# Fitting a minibinder to UPF0297 protein Halha_2067

The starting design is a 94-residue minibinder that lays its first and third helices against a largely helical surface of its target, UPF0297 protein Halha_2067 from the Terrabacteria group.

Target sequence: MNDFDKTMMFKVDKEEESKVAKVLKEVYQALEERDYNPINQIVGYILSGDPAYITSHQNARSKIRQFERDEIIEELVKNYLKD

Starting design: GLSPAKLRKLDIVAGLIEMIGQRRLERFARERIAAGEESAAAVRRRAARVGRRIRRIAEETKKRLREEAMTEKQAKKLLRDTFEAFYAELEEVA

Modelled complex:
Amino acid sequence: MNDFDKTMMFKVDKEEESKVAKVLKEVYQALEERDYNPINQIVGYILSGDPAYITSHQNARSKIRQFERDEIIEELVKNYLKD
Amino acid sequence: GLSPAKLRKLDIVAGLIEMIGQRRLERFARERIAAGEESAAAVRRRAARVGRRIRRIAEETKKRLREEAMTEKQAKKLLRDTFEAFYAELEEVA
């Protein structure tokens, strides 16, 4: 990846919901609709890389696989670190 | 002062920031090698230097979090500054 990709991921979403954040909400909802604990499943996916943690319901698995796992973690960290 | 619980959380966040930087470094190095414009050995040597600098920055950040009296706002700023320092380092390989 080049500097543009790095910069865009870090600077995106000052006032708009990021693509990552939107997909995470959709994945969370799809997991709830299938009676999973969404936090457990998302954390399992992040730690293992195994997409089977994420239900195929509502294309959640395909949606979350659009991103590298470090991009998902970066989104969470950036939101934690906001003032 | 930060509570011990908050310090543990911030230490974990510092580790996640380093992991993000190291994974991007690995991805940038692979892309440079695949581009074929410079030898794989040269790219790997440069990436190793950058990886060591990223680790040193991360360790200094964690040390400051443990040893300095900071507010949570100051600690979060330190962590944001650490992120920015990593992106500056990554430019050597990108």

Residues belong to the binder unless marked as the target's. On helix 1, V13, L16, I17 and I20 cover a hydrophobic strip formed by target I73, V77 and Y80, while R24 and R27 meet an acidic patch around target D70 and E74. Helix 3 surrounds target L81 with K76, L79, R80 and F83.

All structures and outcomes here are computed, not measured, and may be mistaken. Each variant is built on and compared with the working design, the best one so far.

## The acidic patch and the helix 3 contacts

The first variant combines R24→P and F28→G. R24 forms salt bridges with target D70 and E74, and F28 rests on target M1. With these changes, the modelled complex seems more loosely bound. No reliable pose emerges. Proline and glycine both destabilize helices, so helix 1 may suffer in addition to losing the salt bridges.

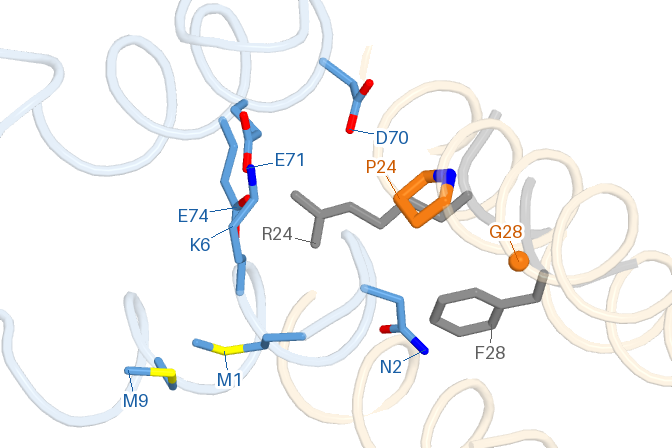
R24→P and F28→G near target M1, D70 and E74, with old side chains gray, new ones orange and target residues blue. In every panel, a dashed line is a polar contact in that particular model; the discussion ignores those that don't recur across predictions.

Next come K6→L and L79→K. K6 only grazes target Y80, whereas L79 lies against target L81. If tested, this variant is expected to come out far behind the working design. Its placement is uncertain, but a plausible cost is the charge that lysine brings to a contact between leucines.

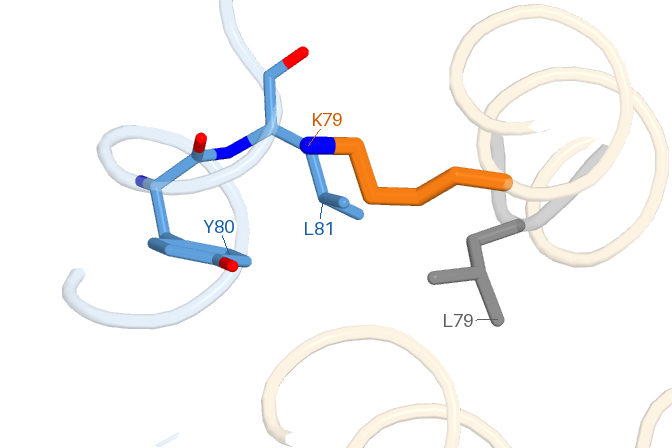
L79→K beside target Y80 and L81, with the variant superimposed on the earlier pose.

R24→N replaces the arginine that bridges target D70 and E74, and E31→W replaces a residue that just reaches target M1. With both installed, the design is predicted to be a roughly equivalent binder, and it is not adopted. N24 hydrogen-bonds to target E74, while W31 finds no lasting partner. The pose shifts, bringing R27 against target E71 and R30 into a salt bridge with target E68, which may offset the loss of R24.

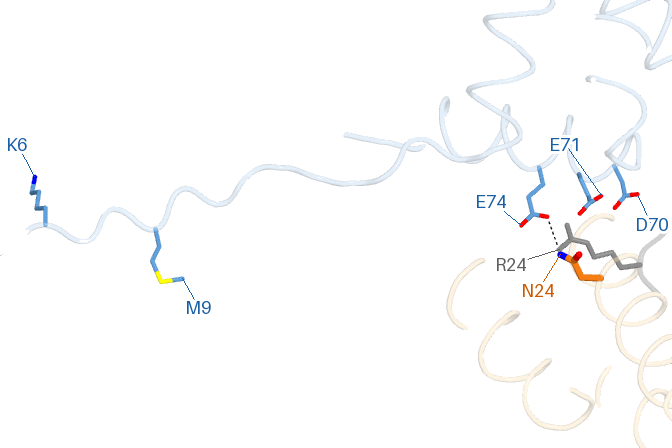
R24→N near target D70, E71 and E74.

K73→L and K76→L both fall on helix 3. K73 skims target D83, while K76 lies across target Y80 and L81 and hydrogen-bonds to the backbone of that tyrosine. The pair is predicted to impair binding. There is no dependable pose to inspect, though a leucine side chain cannot supply the hydrogen bond that K76 makes.

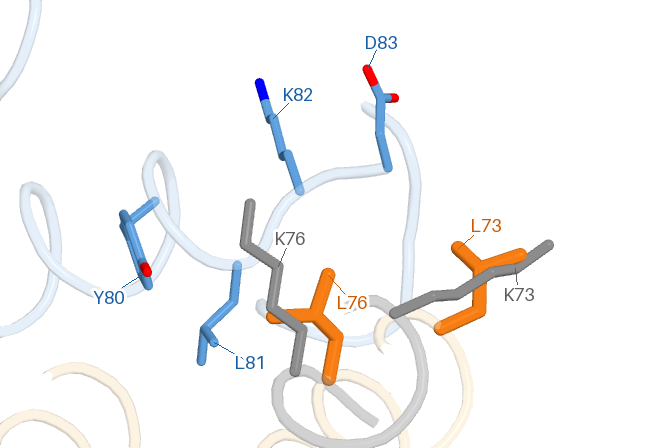
K73→L and K76→L beside target Y80, L81, K82 and D83.

Another variant joins R24→T to F83→I. R24 pairs with target D70 and E74, and F83 spans target F10, E74, V77 and L81. Following these changes, the complex shows impaired binding in the prediction, and its geometry is unresolved. Both new residues branch at the β-carbon, which suits helices less well, and they may be too short to reach the old partners.

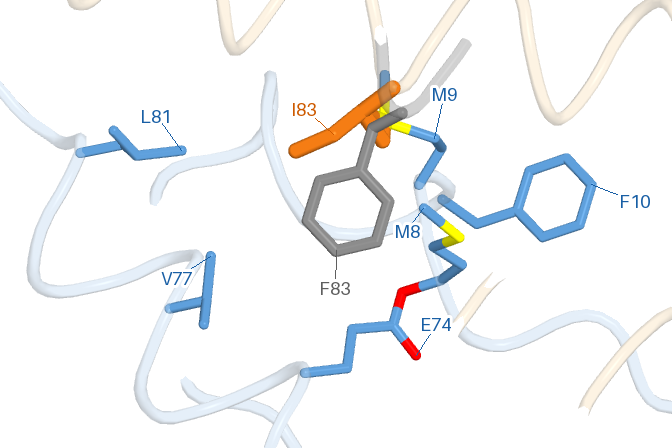
F83→I among target F10, E74, V77 and L81.

F28→L removes the ring touching target M1. Its companion, Y87→K, removes one that touches target K6 and F10 and hydrogen-bonds to target E74. With both, the modelled complex seems about as tightly bound, and the working design stays as it is. L28 has no steady contact and F83 leaves target V77, but K87 forms a salt bridge with target E74 that may compensate.

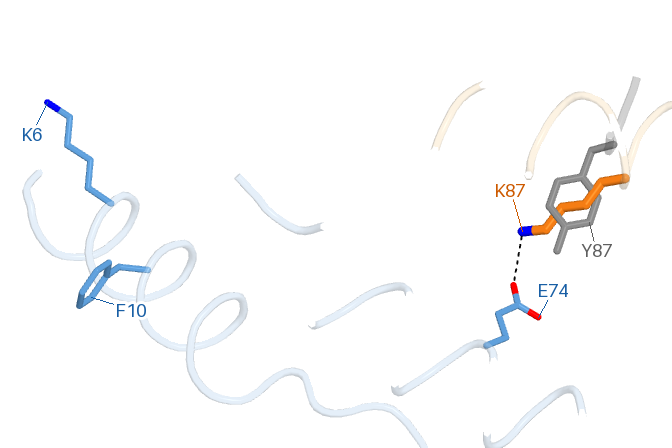
Y87→K near target K6, F10 and E74.

## Along the face of helix 1

K9→E and R23→M alter helix 1 four turns apart. K9 brushes target Y80, and R23 sits near another positive charge, target R69. If tested, this variant should come out ahead by prediction, so it becomes the working design. E9 lies against target Y80 and hydrogen-bonds to it, while M23 rests on target D70. Relief of charge repulsion and the new hydrogen bond are both plausible causes, and their effects cannot be separated.

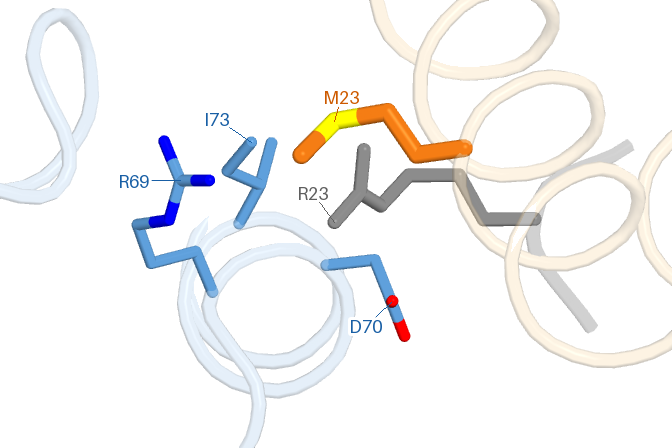
R23→M beside target R69, D70 and I73.

M23→L now comes with Y87→Q. M23 contacts target D70, while Y87, in this working design, only skims target F4 and T7. With the pair installed, the design is expected to prove a superior binder, and both changes are carried forward. In a shifted pose, L23 meets target R69 and D70, L16 gains target I73, and F83 loses target V77. Q87 scarcely reaches target D5. Leucine may fit well against the carbon portions of its charged neighbors, though its effect is not isolated.

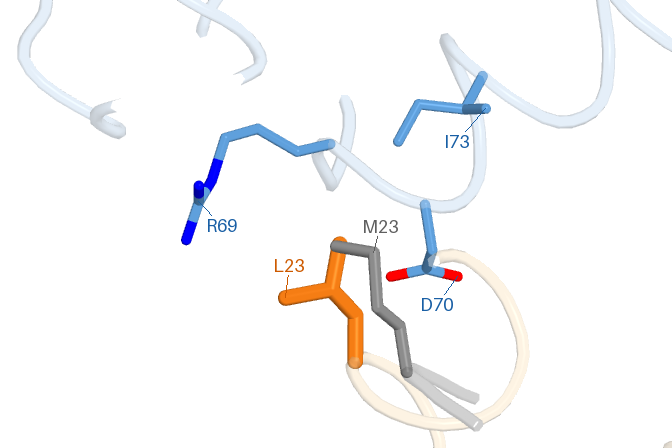
M23→L beside target R69, D70 and I73.

V13→S and M19→Y act on the hydrophobic strip, where V13 touches target Y80 and M19 touches target I73. Together they greatly impair predicted binding. S13 still meets target Y80, although L10 no longer does. Y19 keeps target I73 and adds hydrogen bonds to target R69 and the backbone of target I46. These contacts do not readily explain so large a loss, though poorer nonpolar cover of target Y80 may contribute.

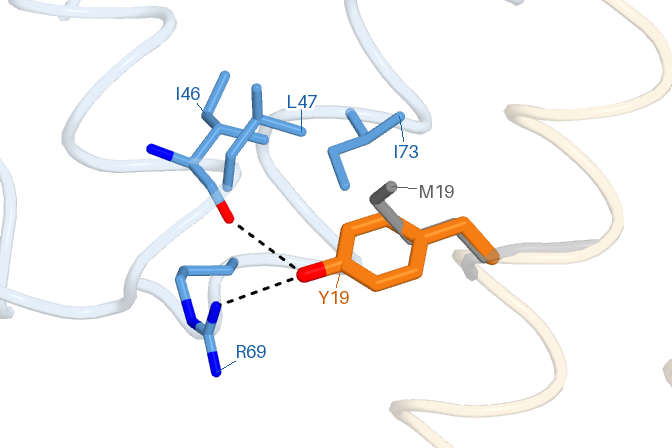
M19→Y among target I46, L47, R69 and I73.

The next variant carries E9→M and I17→G. E9 hydrogen-bonds to target Y80, and I17 covers target V77. Following the changes, the complex shows much weaker computed binding. M9 touches target Y80 without the hydrogen bond, G17 makes no stable contact, and nearby packing rearranges. Glycine probably leaves a gap and loosens the helix, while the lost bond may add to the cost.

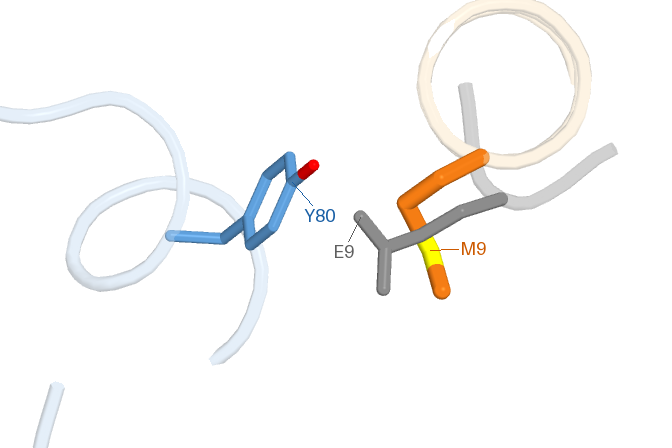
E9→M beside target Y80.

## Both helices along the target helix

R24→W and K76→R replace the partner of target D70 and E74 and the lysine that holds target Y80 and L81. With this pair, the modelled complex seems more loosely bound. R76 keeps the lysine's contacts, adding a hydrogen bond to the backbone of target K82 and a salt bridge with target D83. W24, however, merely grazes target D70. The loss at the acidic patch appears to outweigh any gain on helix 3.

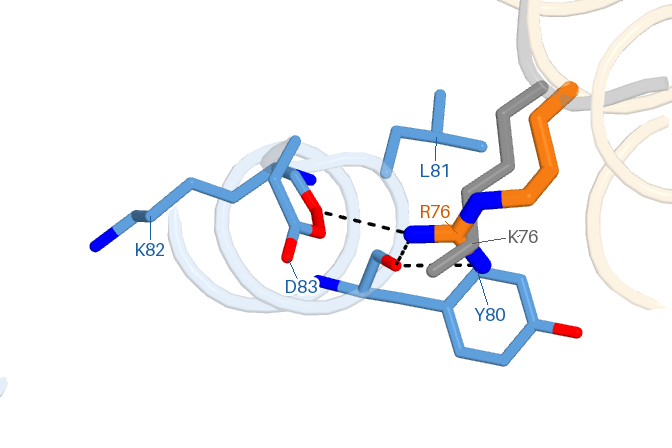
K76→R beside target Y80, L81, K82 and D83.

L16→P is paired with K76→I. L16 sits on target I73 and V77, and K76 bonds to the backbone of target Y80. If tested, the variant is expected to fall far behind the working design. It cannot be placed with confidence. Proline probably distorts helix 1 in the middle of its binding face, and isoleucine cannot replace the lysine's hydrogen bond.

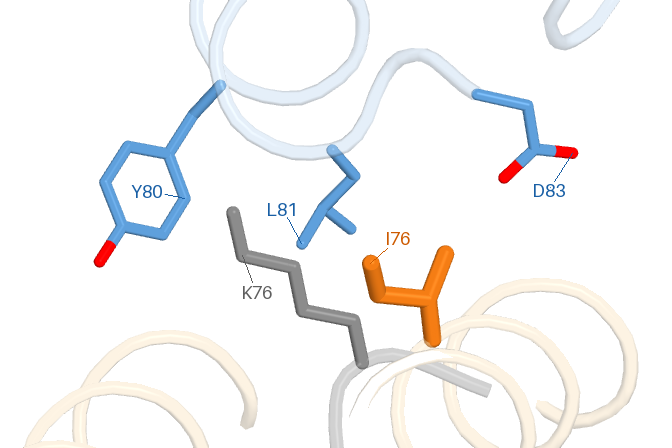
K76→I near target Y80, L81 and D83.

F83→M and Q87→Y lie a turn apart on helix 3. At this stage F83 rests only on target E74, and Q87 brushes target D5. With both installed, the design is predicted to be a superior binder, and it becomes the working design. M83 lies against target V77 and K78, Y87 hydrogen-bonds to target E74, and I20 gains target V77. Flexible methionine may settle onto the target helix more easily than a rigid ring, and the restored tyrosine may help too.

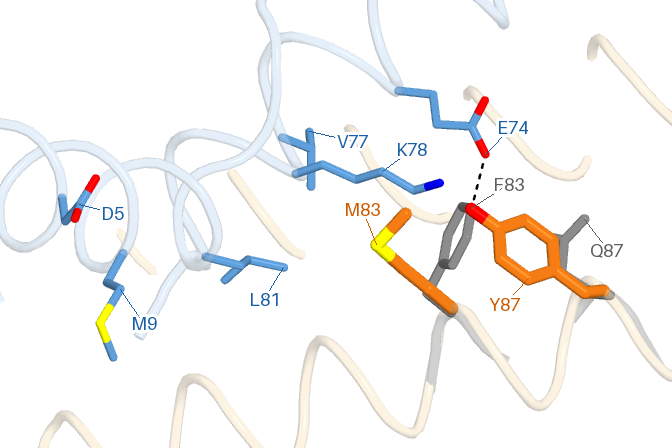
F83→M and Q87→Y near target E74, V77 and K78.

L23→N and R24→Y change adjacent residues. L23 touches target R69 and D70, and R24 bridges target D70 and E74. The combination sharply impairs predicted binding. N23 hardly reaches target D70, while Y24 contacts target E74 and hydrogen-bonds to it. L16 and M19 both lose target I73, and M19 also loses target L47, suggesting that the damage spreads from the acidic patch into the hydrophobic strip.

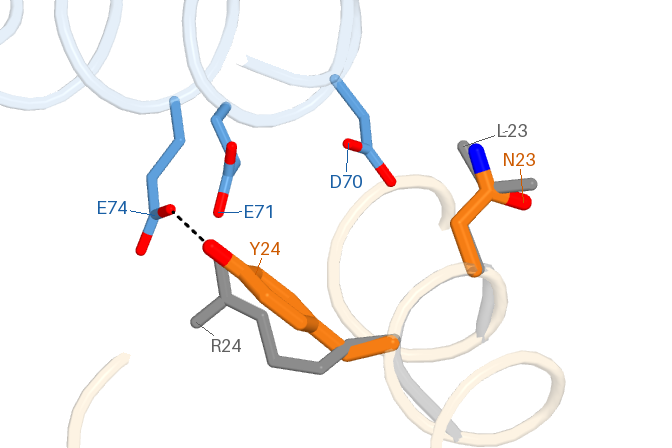
L23→N and R24→Y near target D70, E71 and E74, with the old binder superimposed on the new pose.

## The hydrophobic strip and its borders

L10→Q and I17→D put polar groups where nonpolar ones touch target Y80 and V77, respectively. Following these changes, the complex shows impaired binding in the model. Q10 hydrogen-bonds to target Y80, but D17 makes only glancing contact with target V77, and M19 leaves target L47. A carboxylate is costly to remove from water, and a valine surface probably offers little in return.

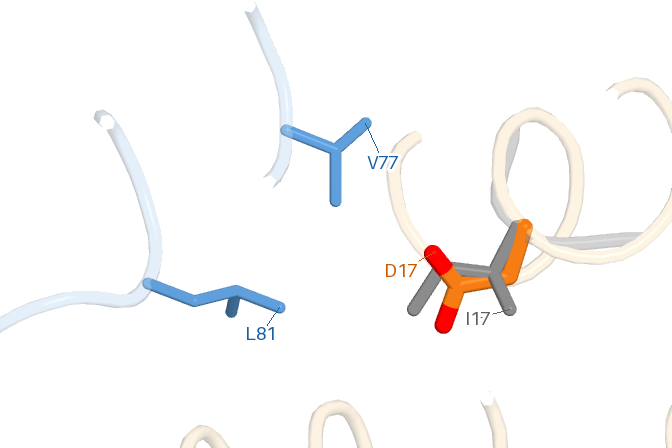
I17→D beside target V77 and L81.

K76→G and L79→F both alter neighbors of target L81, with K76 also bonding to the backbone of target Y80. With these changes, the modelled complex seems far more loosely bound. F79 keeps the contact with target L81, but G76 has no steady partner, and R80 loses both its packing and its hydrogen bond to that leucine. The hold on the end of the target helix probably slackens.

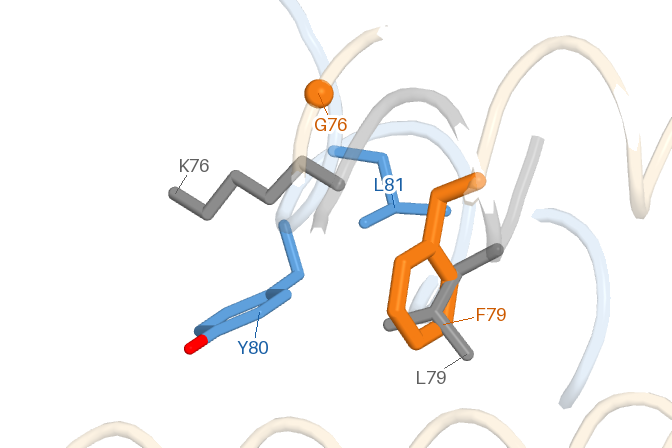
K76→G and L79→F beside target Y80 and L81.

I20→L comes with R27→E. I20 nestles among target I73, E74 and V77, while R27 forms salt bridges with target E68 and D70. If tested, this variant is expected to come out far behind the working design. L20 touches target D70 and E74 but neither hydrophobic partner, L16 loses target I73, and E27 faces the like charge of target D70. Repulsion and a poorer fit may both contribute.

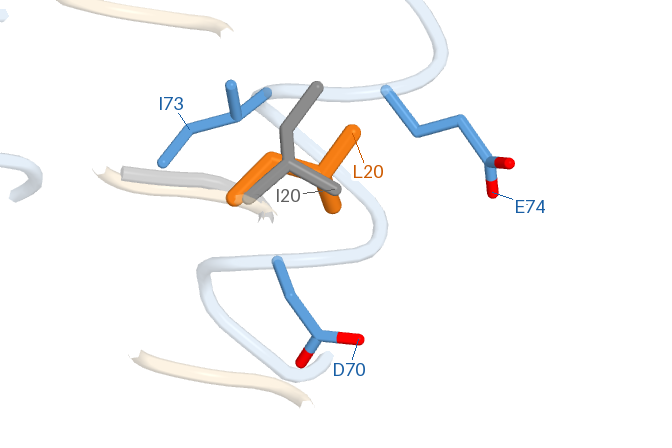
I20→L near target D70, I73 and E74, with the old binder superimposed on the new pose.

E9→P and L23→K replace the hydrogen-bond partner of target Y80 and the leucine against target R69 and D70. With both installed, the design is predicted to be a far inferior binder. No trustworthy pose results. Proline may disturb helix 1, and lysine returns a positive charge to the neighborhood of target R69.

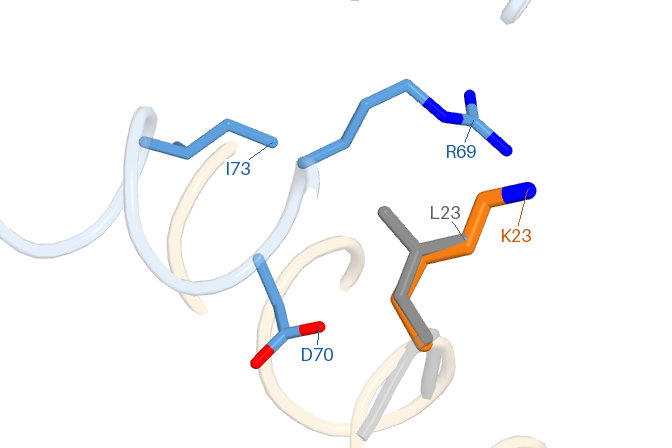
L23→K near target R69, D70 and I73, with the variant superimposed on the earlier pose.

## What the target wants from a binder

The best design overall is: GLSPAKLRELDIVAGLIEMIGQLRLERFARERIAAGEESAAAVRRRAARVGRRIRRIAEETKKRLREEAMTEKQAKKLLRDTMEAFYAELEEVA

It differs from the start by K9→E, R23→L and F83→M, with position 87 back at tyrosine. Its predicted binding is far better than that of the start, and its interface is modelled with confidence.

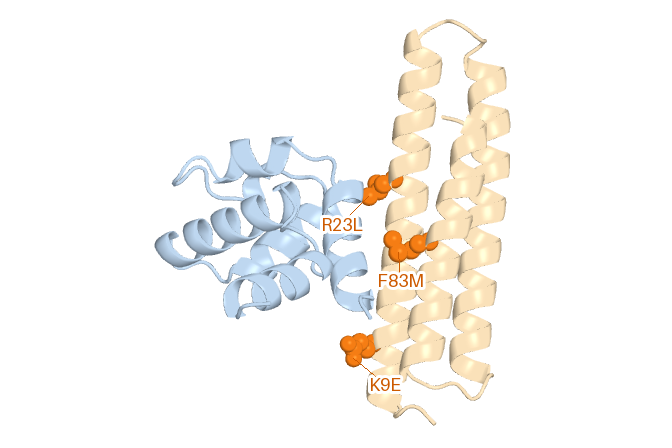
The whole final complex, with the target pale blue, the binder pale orange and side chains that differ from the start as orange spheres.

Because the changes come in pairs, preferences at single positions remain inferences. The predictions favor a continuous nonpolar face on helix 1: L10 and V13 against target Y80, and L16, I17, M19 and I20 over target L47, I73 and V77. At its borders they favor a hydrogen-bonding E9 beside target Y80 and an uncharged, nonpolar L23 beside target R69. R24 and R27 supply positive charge for target E68, D70 and E74, although asparagine at 24 is tolerated in one shifted pose.

On helix 3, the predictions favor long, positive side chains at 76 and 80 that reach the backbone of target Y80 and L81, with leucine at 79 alongside. Methionine at 83 suits target V77 and K78. Y87 offers a hydrogen bond to target E74, though that position accepts other polar residues.

The predictions disfavor proline or glycine in the contact helices, polar or charged groups in the core of the nonpolar face, bulky aromatics at 24, and like charges near target R69 or D70. Added hydrogen bonds do not appear to rescue a variant that also gives up central hydrophobic packing.